The starting design is a nanobody modelled against a bacterial DUF2188 domain-containing protein.

Target: MTDKDRHVVPNPNGGWEVKKPGAGRASAHTDTQAQASARAREITANTGGETVVHGRDGRIRQKDTSPKGHDPNPPRDKR

Starting design: QVQLVESGGGVVQPGRSLRLSCAASGSISSLNLIGWYRQAPGKQRELVASIIVFLDSINYADSVKGRFTISRDNSKNTMYLQMNSLKPEDTAVYYCYADSNSKVGSDPDGPGNYWGQGTQVTVSS

In silico complex, binder last:
């Protein structure tokens, strides 16, 4: 796990959080997992890390690498 | 290989408390998830509480929120489940669980998943 990654986890007091490994404070708190996931992807698009979505049981349900491949200078995406 | 040993189960009256312990042994250099599951007769194994270790993120099943508290003592490689205000519905075998796997959709019975033998908790008038 790296400091570029963001984790979407349930908040014990309700809702969802975006957390950075090793940080004491959440990067965001939202009402829904979808909102937290969207926020996490915005952050990892800038950091180059992965967005890791955990289920309510704590298990990893999804991992999204930052934008497809490591295309740091693409004038256009190949999709 | 991680080995997990539970203790602290027993028979108690409704409204009472129990504290379960789970001692980990072997090499545990990279655990990702630790926690407690339970299985009542005729039911599927269900989550009780978990900690995502490197985030210190705690999760509870709705049925136990406000009554159960998961904790750990890293210096002893031990986690705990404090169970307050016990109800007959809490009767089950409680399993300590650890996961060193960071793979999406990993099988909880597959490689990198470790289970204790279970400890019986019975809540009965």
């Amino acid at each position: 796990m790296t400091d570029k990654d963001r984790h979407v986890v349930p908040n014990p007091n309700g809702g969802w959080e975006v957390k950075k490994p090793g940080a004491g404070r959440a990067s965001a708190h939202t009402d829904t997992q979808a909102q937290a996931s969207a926020r996490a992807r915005e952050i990892t698009a800038n950091t180059g890390g992965e967005t890791v979505v955990h289920g309510r049981d704590g298990r990893i349900r999804q991992k999204d690498t930052s934008p497809k491949g490591h295309d740091p200078n693409p004038p256009r995406d190949k999709r | 290989q991680v080995q997990l040993v539970e203790s602290g189960g027993g028979v108690v009256q409704p409204g009472r408390s129990l504290r379960l312990s789970c001692a980990a042994s072997g090499s545990i250099s990279s655990l990702n998830l630790i926690g407690w599951y339970r299985q009542a007769p005729g039911k599927q194994r269900e989550l009780v509480a978990s900690i995502i270790v490197f985030l210190d993120s705690i999760n509870y099943a709705d049925s136990v929120k406000g009554r159960f508290t998961i904790s750990r003592d890293n210096s002893k490689n031990t986690m705990y489940l404090q169970m307050n205000s016990l109800k007959p519905e809490d009767t089950a075998v409680y399993y300590c669980y650890a996961d060193s796997n960071s793979k999406v959709g990993s099988d909880p019975d597959g490689p990198g998943n470790y289970w204790g033998q279970g400890t019986q908790v019975t809540v009965s008038s």

Every structure and binding effect here is a model prediction, not an experimental finding. Numbering runs sequentially along each chain rather than by an antibody scheme.

The binder's CDR2 lies against the target's His7, Val9, Pro10, Lys19 and Pro21. Its CDR3 follows the target from Arg59 to Lys63, while CDR1 and the framework meet the loop from Asp57 to Arg59. This design is the initial running best, and each candidate makes substitutions in the running best of the moment.

The first candidate carries L55Q and G105D. Leu55 rests against the target's His7 and Pro21 and hydrogen-bonds through its backbone to Lys19, while Gly105 pairs backbones with the target's Ile60. Is a colleague right to expect poorer binding?

Prediction: Yes, binding weakens. Gln55 meets the target's Val9 and Lys19 but gives up the other contacts. Asp105 keeps the backbone pairing and adds a salt bridge to the target's Arg59, which may not make up for losing a hydrophobic side chain at 55.

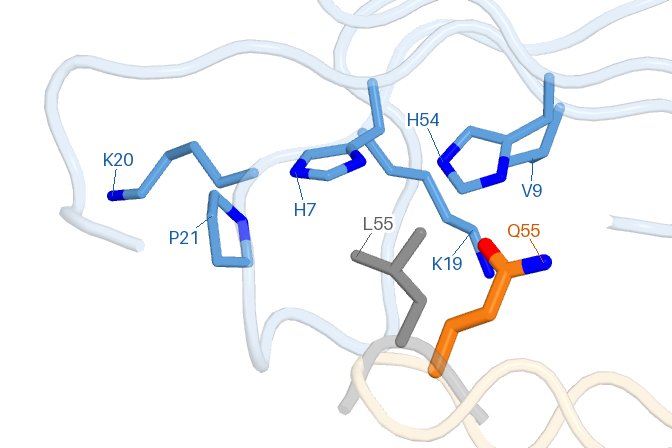
L55Q beside the target's His7, Val9, Lys19 and Pro21, with the old side chain gray, the new one orange and target residues blue. These views use one predicted model apiece and draw its polar contacts as dashes; the text follows the consensus of the predictions, so the two can differ.

Next come Y97V and P108S. Both original residues lie against the target's Arg59, and Tyr97 also hydrogen-bonds to it. How would you characterise the outcome?

Prediction: Binding is greatly impaired, and the model cannot place the binder reliably. Shrinking both side chains plausibly strips support from that arginine.

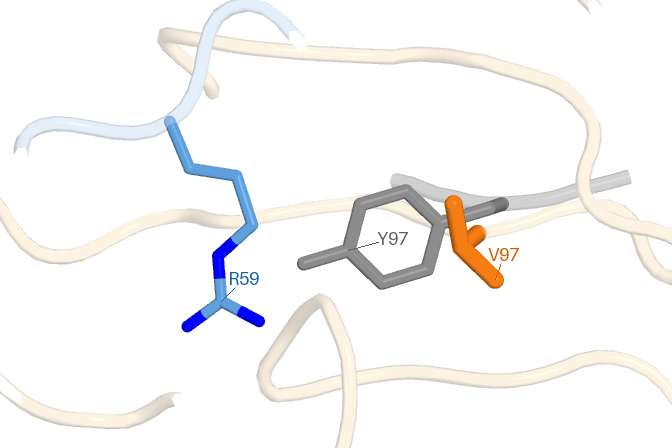
Y97V with the target's Arg59.

Another candidate combines F54S and Y97E. Phe54 contacts the target's Met1, His7 and Pro21, and Tyr97 engages its Arg59. Do these make the binder bind better?

Prediction: Yes, binding goes up, and this becomes the running best. Ser54 touches only the target's Met1, while Glu97 forms a salt bridge with Arg59. The binder's Asn101 gains hydrogen bonds to the backbone of the target's Gly58 and Ile60, and Val104 also reaches Ile60. Charge pairing or reduced bulk could each be helping.

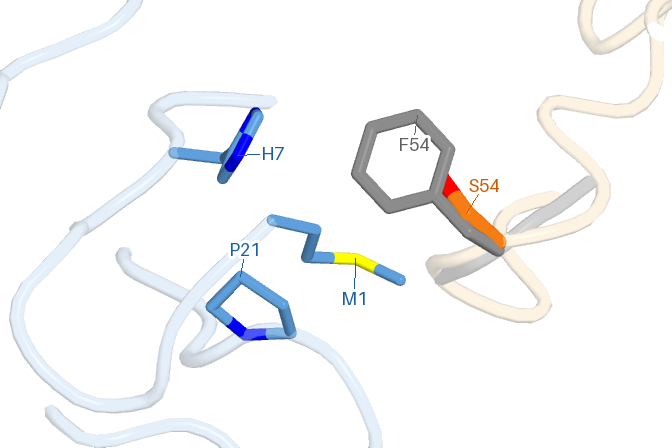
F54S near the target's Met1, His7 and Pro21.

Consider S102F with V104D. Ser102 hydrogen-bonds through its backbone to the target's Lys63, and Val104 lies along the target from Ile60 to Lys63. Does this pair render the binder less effective?

Prediction: Yes, far less effective. Phe102 finds no lasting partner, Asp104 only grazes the target's Met1, and the binder's Asn101 and Gly105 lose their hydrogen bonds. Added bulk and a charge in place of valine probably pull CDR3 off the strand.

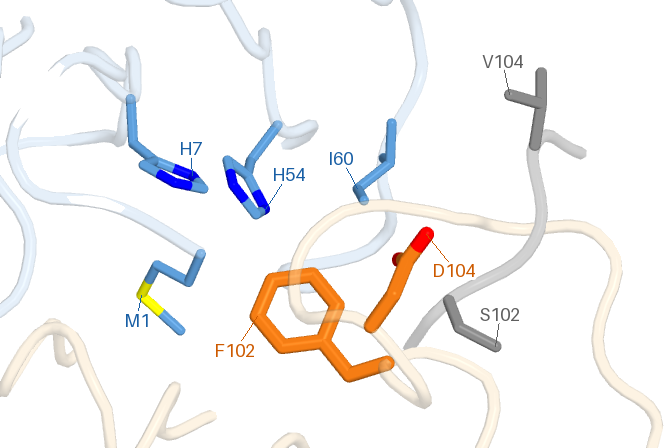
V104D and S102F, with the old binder laid onto the new pose, beside the target's Met1, His7, His54 and Ile60.

Now take N101Y and S102Y. Asn101 bonds to the backbone of the target's Gly58 and Ile60, and Ser102 to its Lys63. What does this do to the interaction?

Prediction: It loosens greatly, leaving no dependable arrangement of the complex. Neighbouring aromatic rings may be too large where CDR3 runs so close to the target.

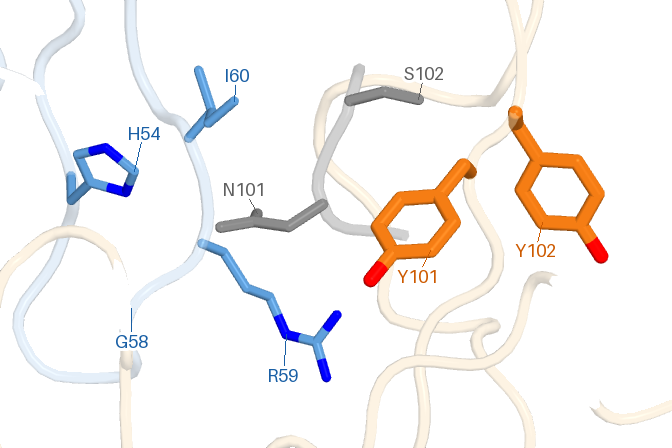
N101Y and S102Y laid onto the earlier pose, with the target's His54, Gly58, Arg59 and Ile60.

The next substitutions are S54F and V104Y. Ser54 touches the target's Met1, and Val104 spans its Ile60 to Lys63. Would you expect the hold to loosen?

Prediction: Yes, by a large margin. Phe54 reaches the target's Met1 and His7, but Tyr104 retains only Ile60 and Gln62, and the binder's Asn101 loses its backbone partners. A compact valine seems to fit this strand better, though Phe54 may share the blame.

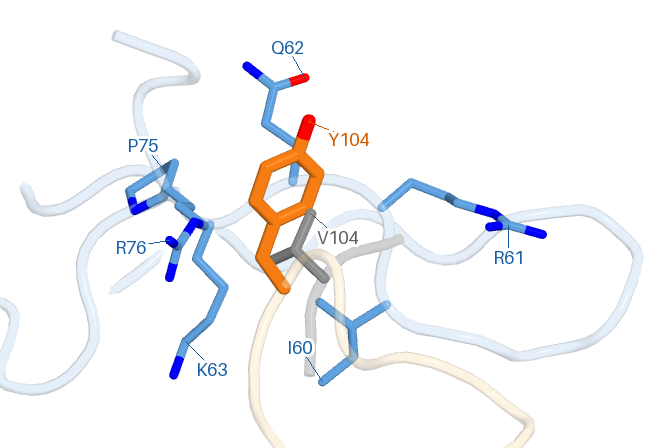
V104Y with the target's Ile60, Arg61, Gln62 and Lys63.

Now S54F is paired with S106N. Ser54 contacts the target's Met1, while Ser106 brushes its Arg59, Ile60 and Arg61. Is it true, as a colleague suspects, that this candidate binds more poorly?

Prediction: Yes, your colleague matches the model. Phe54 meets the target's His7, and Asn106 skims Arg59. The binder's Asn101 again loses its hydrogen bonds, and Val104 leaves the target's Ile60. The recurrence suggests that a ring at 54 shifts how CDR3 sits.

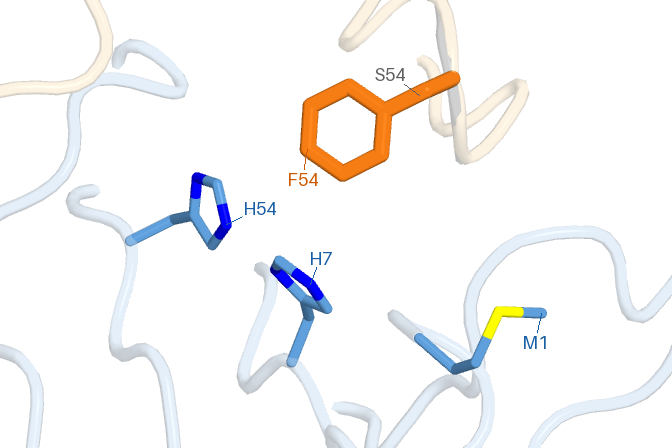
S54F near the target's Met1, His7 and His54.

Another candidate has N59Q and G105E. The binder's Asn59 lies against the target's Pro10 and bonds to the backbone of Arg56, and Gly105 pairs with the target's Ile60. What binding outcome do you expect?

Prediction: Severely impaired binding, with no trustworthy placement. Glutamine may overshoot a hydrogen bond suited to asparagine, and glutamate may crowd the backbone pairing.

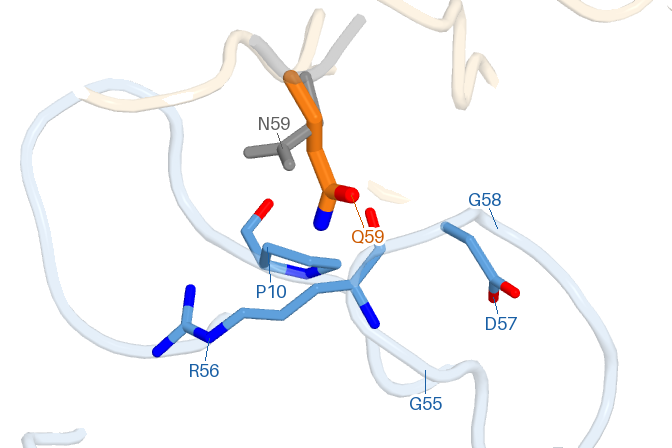
N59Q laid onto the earlier pose, with the target's Pro10, Arg56, Asp57 and Gly58.

Next are I58M and N59E. The binder's Ile58 only grazes the target's Pro12, while Asn59 engages the target's Pro10 and Arg56. Does binding get better?

Prediction: No, it is far worse, and the model finds no convincing complex. Glutamate cannot donate asparagine's side-chain hydrogen bond and brings negative charge near the target's Asp57, making it the likelier cause.

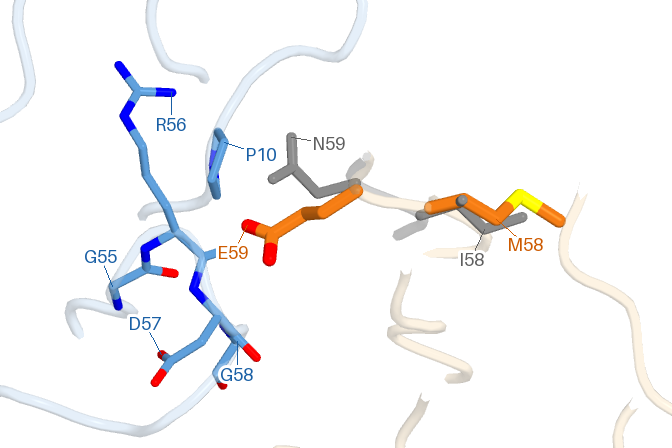
N59E and I58M laid onto the earlier pose, with the target's Pro10, Arg56, Asp57 and Gly58.

Consider L33I with S57T. Leu33 sits against the target's Gly58 and Arg59, and Ser57 lightly touches the target's Val9 and Pro10. Is the binder rendered less effective?

Prediction: Yes, less effective. Ile33 keeps the same partners, and Thr57 contacts the target's Val9 and hydrogen-bonds to Lys19. Elsewhere the binder gains contacts with the target's Arg56, but Leu55 leaves the target's Pro21 and Pro108 leaves Arg59. These mixed changes do not clearly explain the decline.

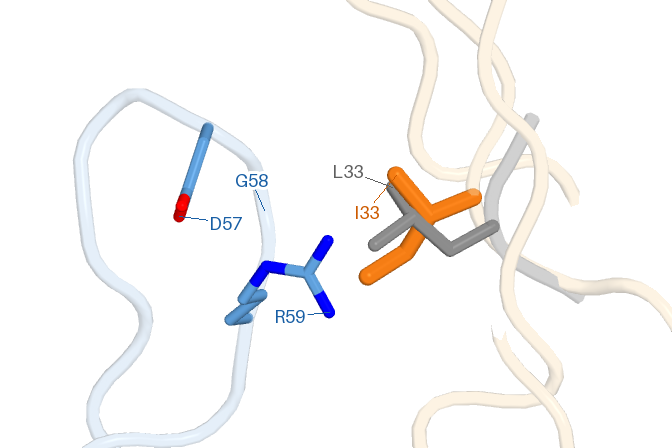
L33I beside the target's Asp57, Gly58 and Arg59.

Now come S57R and S102A. Ser57 skims the target's Val9 and Pro10, and the backbone of Ser102 bonds to the target's Lys63. What happens to the interaction?

Prediction: It loosens. Ala102 preserves the backbone bond. Arg57 contacts the target's Val9, bonds to the backbone of Pro10 and forms a salt bridge with Glu17, but also approaches the positive Lys19. The binder's Ser54, Leu55 and Asn59 each lose an interaction, so repulsion and displacement of CDR2 may outweigh the gains.

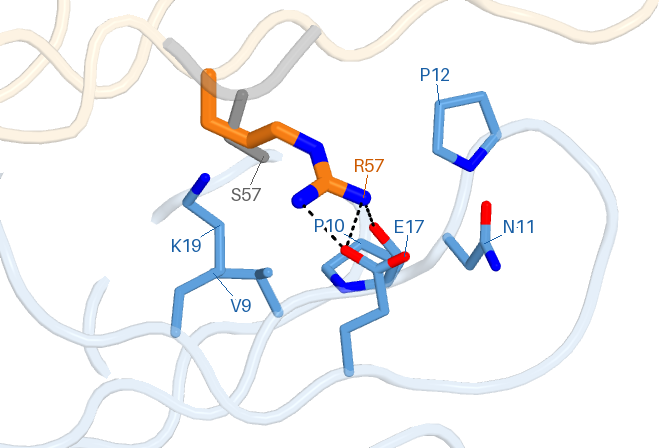
S57R among the target's Val9, Pro10, Glu17 and Lys19.

The following candidate carries L55E and N113Y. Leu55 engages the target's His7, Lys19 and Pro21, while Asn113 just reaches the target's Arg59. Would you expect these to loosen the hold?

Prediction: Yes, drastically, with no reliable docked position. As with glutamine earlier, a polar side chain at 55 probably suits this patch poorly, although Tyr113 could contribute.

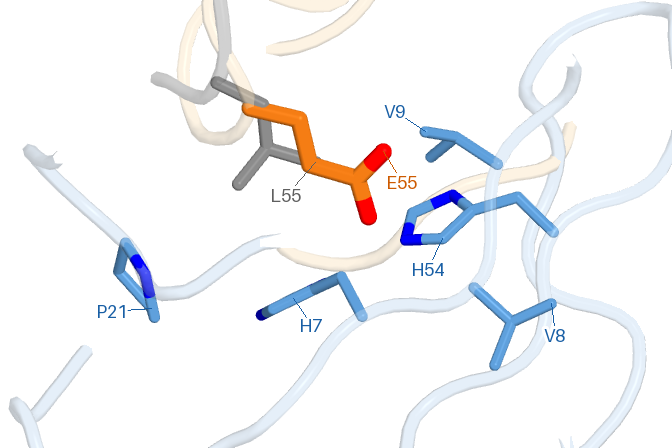
L55E laid onto the earlier pose, with the target's His7, Val9, Pro21 and His54.

Take L33A with P108L. Leu33 contacts the target's Gly58 and Arg59, and Pro108 also rests on that arginine. Is a colleague right to think this candidate binds more poorly?

Prediction: Yes, much more poorly, and its placement is uncertain. Both candidates that replace Pro108 fare badly, suggesting that its rigid ring helps shape CDR3, though neither changes it alone.

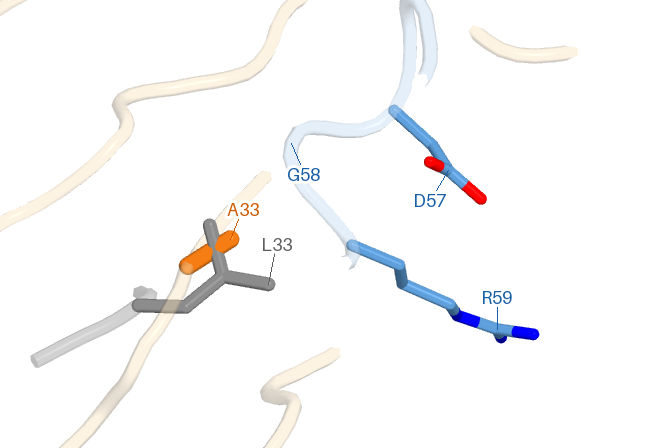
L33A beside the target's Asp57, Gly58 and Arg59.

Next come I52R and N101Y. Ile52 lies against the target's His54 and Gly58, and Asn101 bonds to the backbone of the target's Gly58 and Ile60. How would you characterise binding now?

Prediction: It is greatly impaired, and no credible complex emerges. Arginine puts a long, charged chain into a snug nonpolar contact, and tyrosine may again crowd position 101. Either could be responsible.

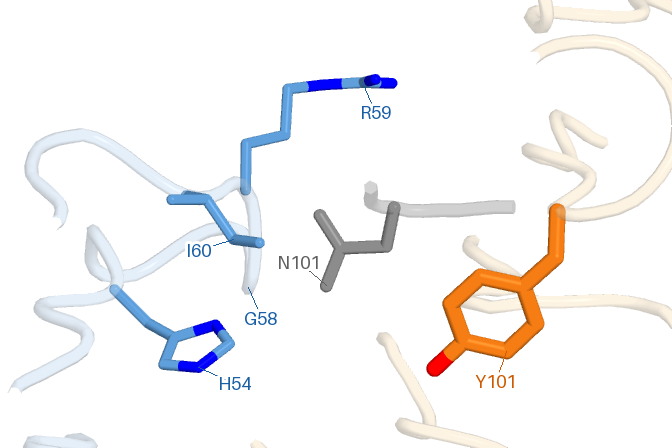
N101Y laid onto the earlier pose, with the target's His54, Gly58, Arg59 and Ile60.

Another pair is E97Y and S106P. Glu97 forms a salt bridge with the target's Arg59, and Ser106 brushes the target from Arg59 to Arg61. Does this make binding better?

Prediction: No, it stays about the same, and the running best is retained. Tyr97 bonds to the backbone of the target's Asp57, Pro106 has no steady partner, and Pro108 leaves the target's Arg59. The salt bridge thus appears replaceable, hinting that Ser54 mattered in the earlier gain.

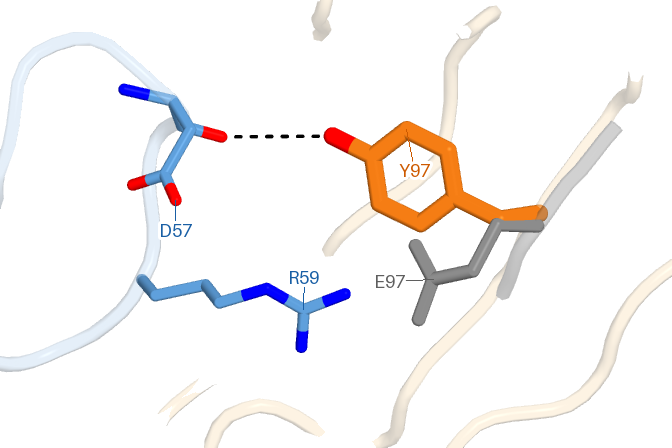
E97Y with the target's Asp57 and Arg59.

Consider S57D and I58T. Ser57 sits lightly by the target's Val9 and Pro10, and Ile58 by its Pro12. Do these render the binder less effective?

Prediction: Yes, far less, with no settled binding position. Aspartate might be repelled by the target's Glu17, or threonine might unsettle CDR2, but such faint original contacts explain little.

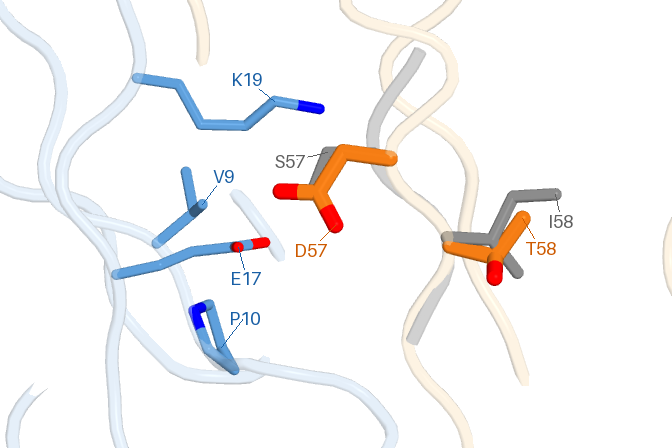
S57D and I58T laid onto the earlier pose, with the target's Val9, Pro10, Glu17 and Lys19.

Now I58M is combined with S106Q. Ile58 grazes the target's Pro12, and Ser106 skims the target from Arg59 to Arg61. What does this do to the interaction?

Prediction: It tightens, and this candidate becomes the running best. Met58 still only grazes the target's Pro12, and Gln106 its Arg59, so the contacts do not explain the gain. Methionine's acceptance here does point to N59E as the trouble in its earlier pairing.

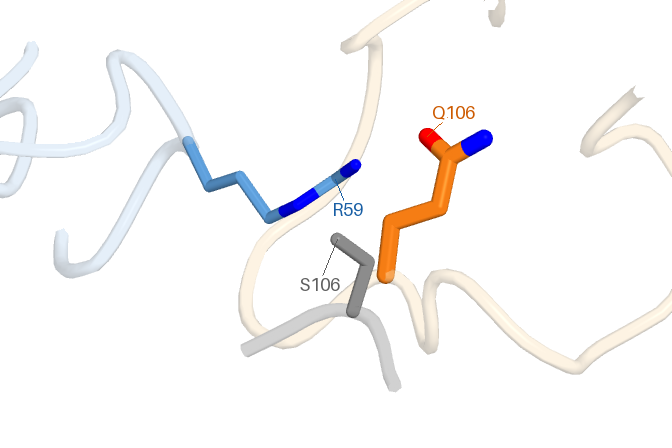
S106Q near the target's Arg59.

The next candidate carries L33A and L55F. Leu33 touches the target's Gly58 and Arg59, while Leu55 rests on the target's His7 and Pro21 and bonds to Lys19. Would you expect the hold to loosen?

Prediction: No, it tightens, giving a new running best. Phe55 spreads over the target's Met1, His7, Lys19 and Pro21, and Ala33 keeps Gly58. The binder's Asn32 gains a hydrogen bond to the backbone of the target's Gly58, and Ser50 switches from the backbone of the target's Asp57 to that of Arg56. Asn101 loses its backbone partners, so those bonds appear dispensable. The broader hydrophobic contact plausibly helps, and tolerance of Ala33 casts further suspicion on P108L earlier.

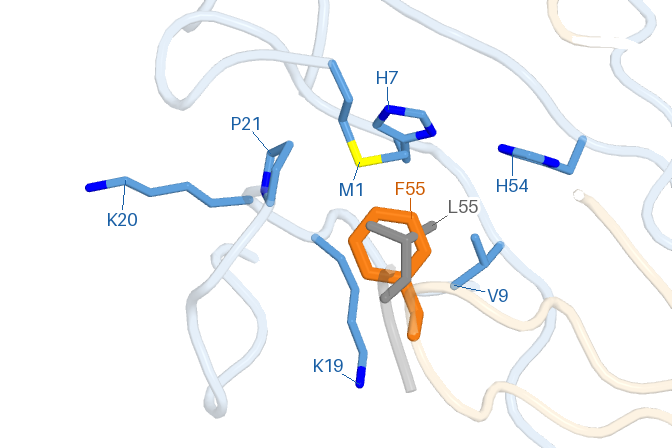
L55F among the target's Met1, His7, Lys19 and Pro21.

This candidate is the best overall, with a confidently modelled interface and far better predicted binding than the start. It carries L33A, F54S, L55F, I58M, Y97E and S106Q.

Final design: QVQLVESGGGVVQPGRSLRLSCAASGSISSLNAIGWYRQAPGKQRELVASIIVSFDSMNYADSVKGRFTISRDNSKNTMYLQMNSLKPEDTAVYYCEADSNSKVGQDPDGPGNYWGQGTQVTVSS

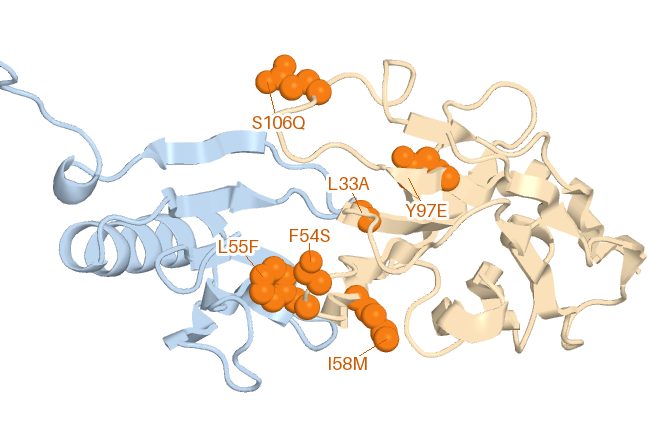
The whole final complex, with the target pale blue, the binder pale orange and side chains that differ from the start as orange spheres.

Against this target, the predictions favor a large hydrophobic side chain at binder position 55, covering the target's Met1, His7, Lys19 and Pro21, with a small serine beside it at 54. They favor keeping the binder's Ile52 against the target's Val9, His54 and Gly58, and its Asn59 bonded to the target's Arg56. The target's Arg59 takes polar partners, here the binder's Tyr37, Glu97 and Asn113, though tyrosine can also serve at 97. Along the target's Ile60 to Lys63, the favored CDR3 is compact, with Ser102, Val104 and Gly105 lying close and Pro108 retained.

Because substitutions came in pairs, individual blame remains an inference. Still, the predictions argue against polar or acidic replacements at binder position 55, aromatics at 54, 101, 102 and 104, longer side chains at 59, and charges at 52, 57, 104 and 105, even where a new salt bridge forms.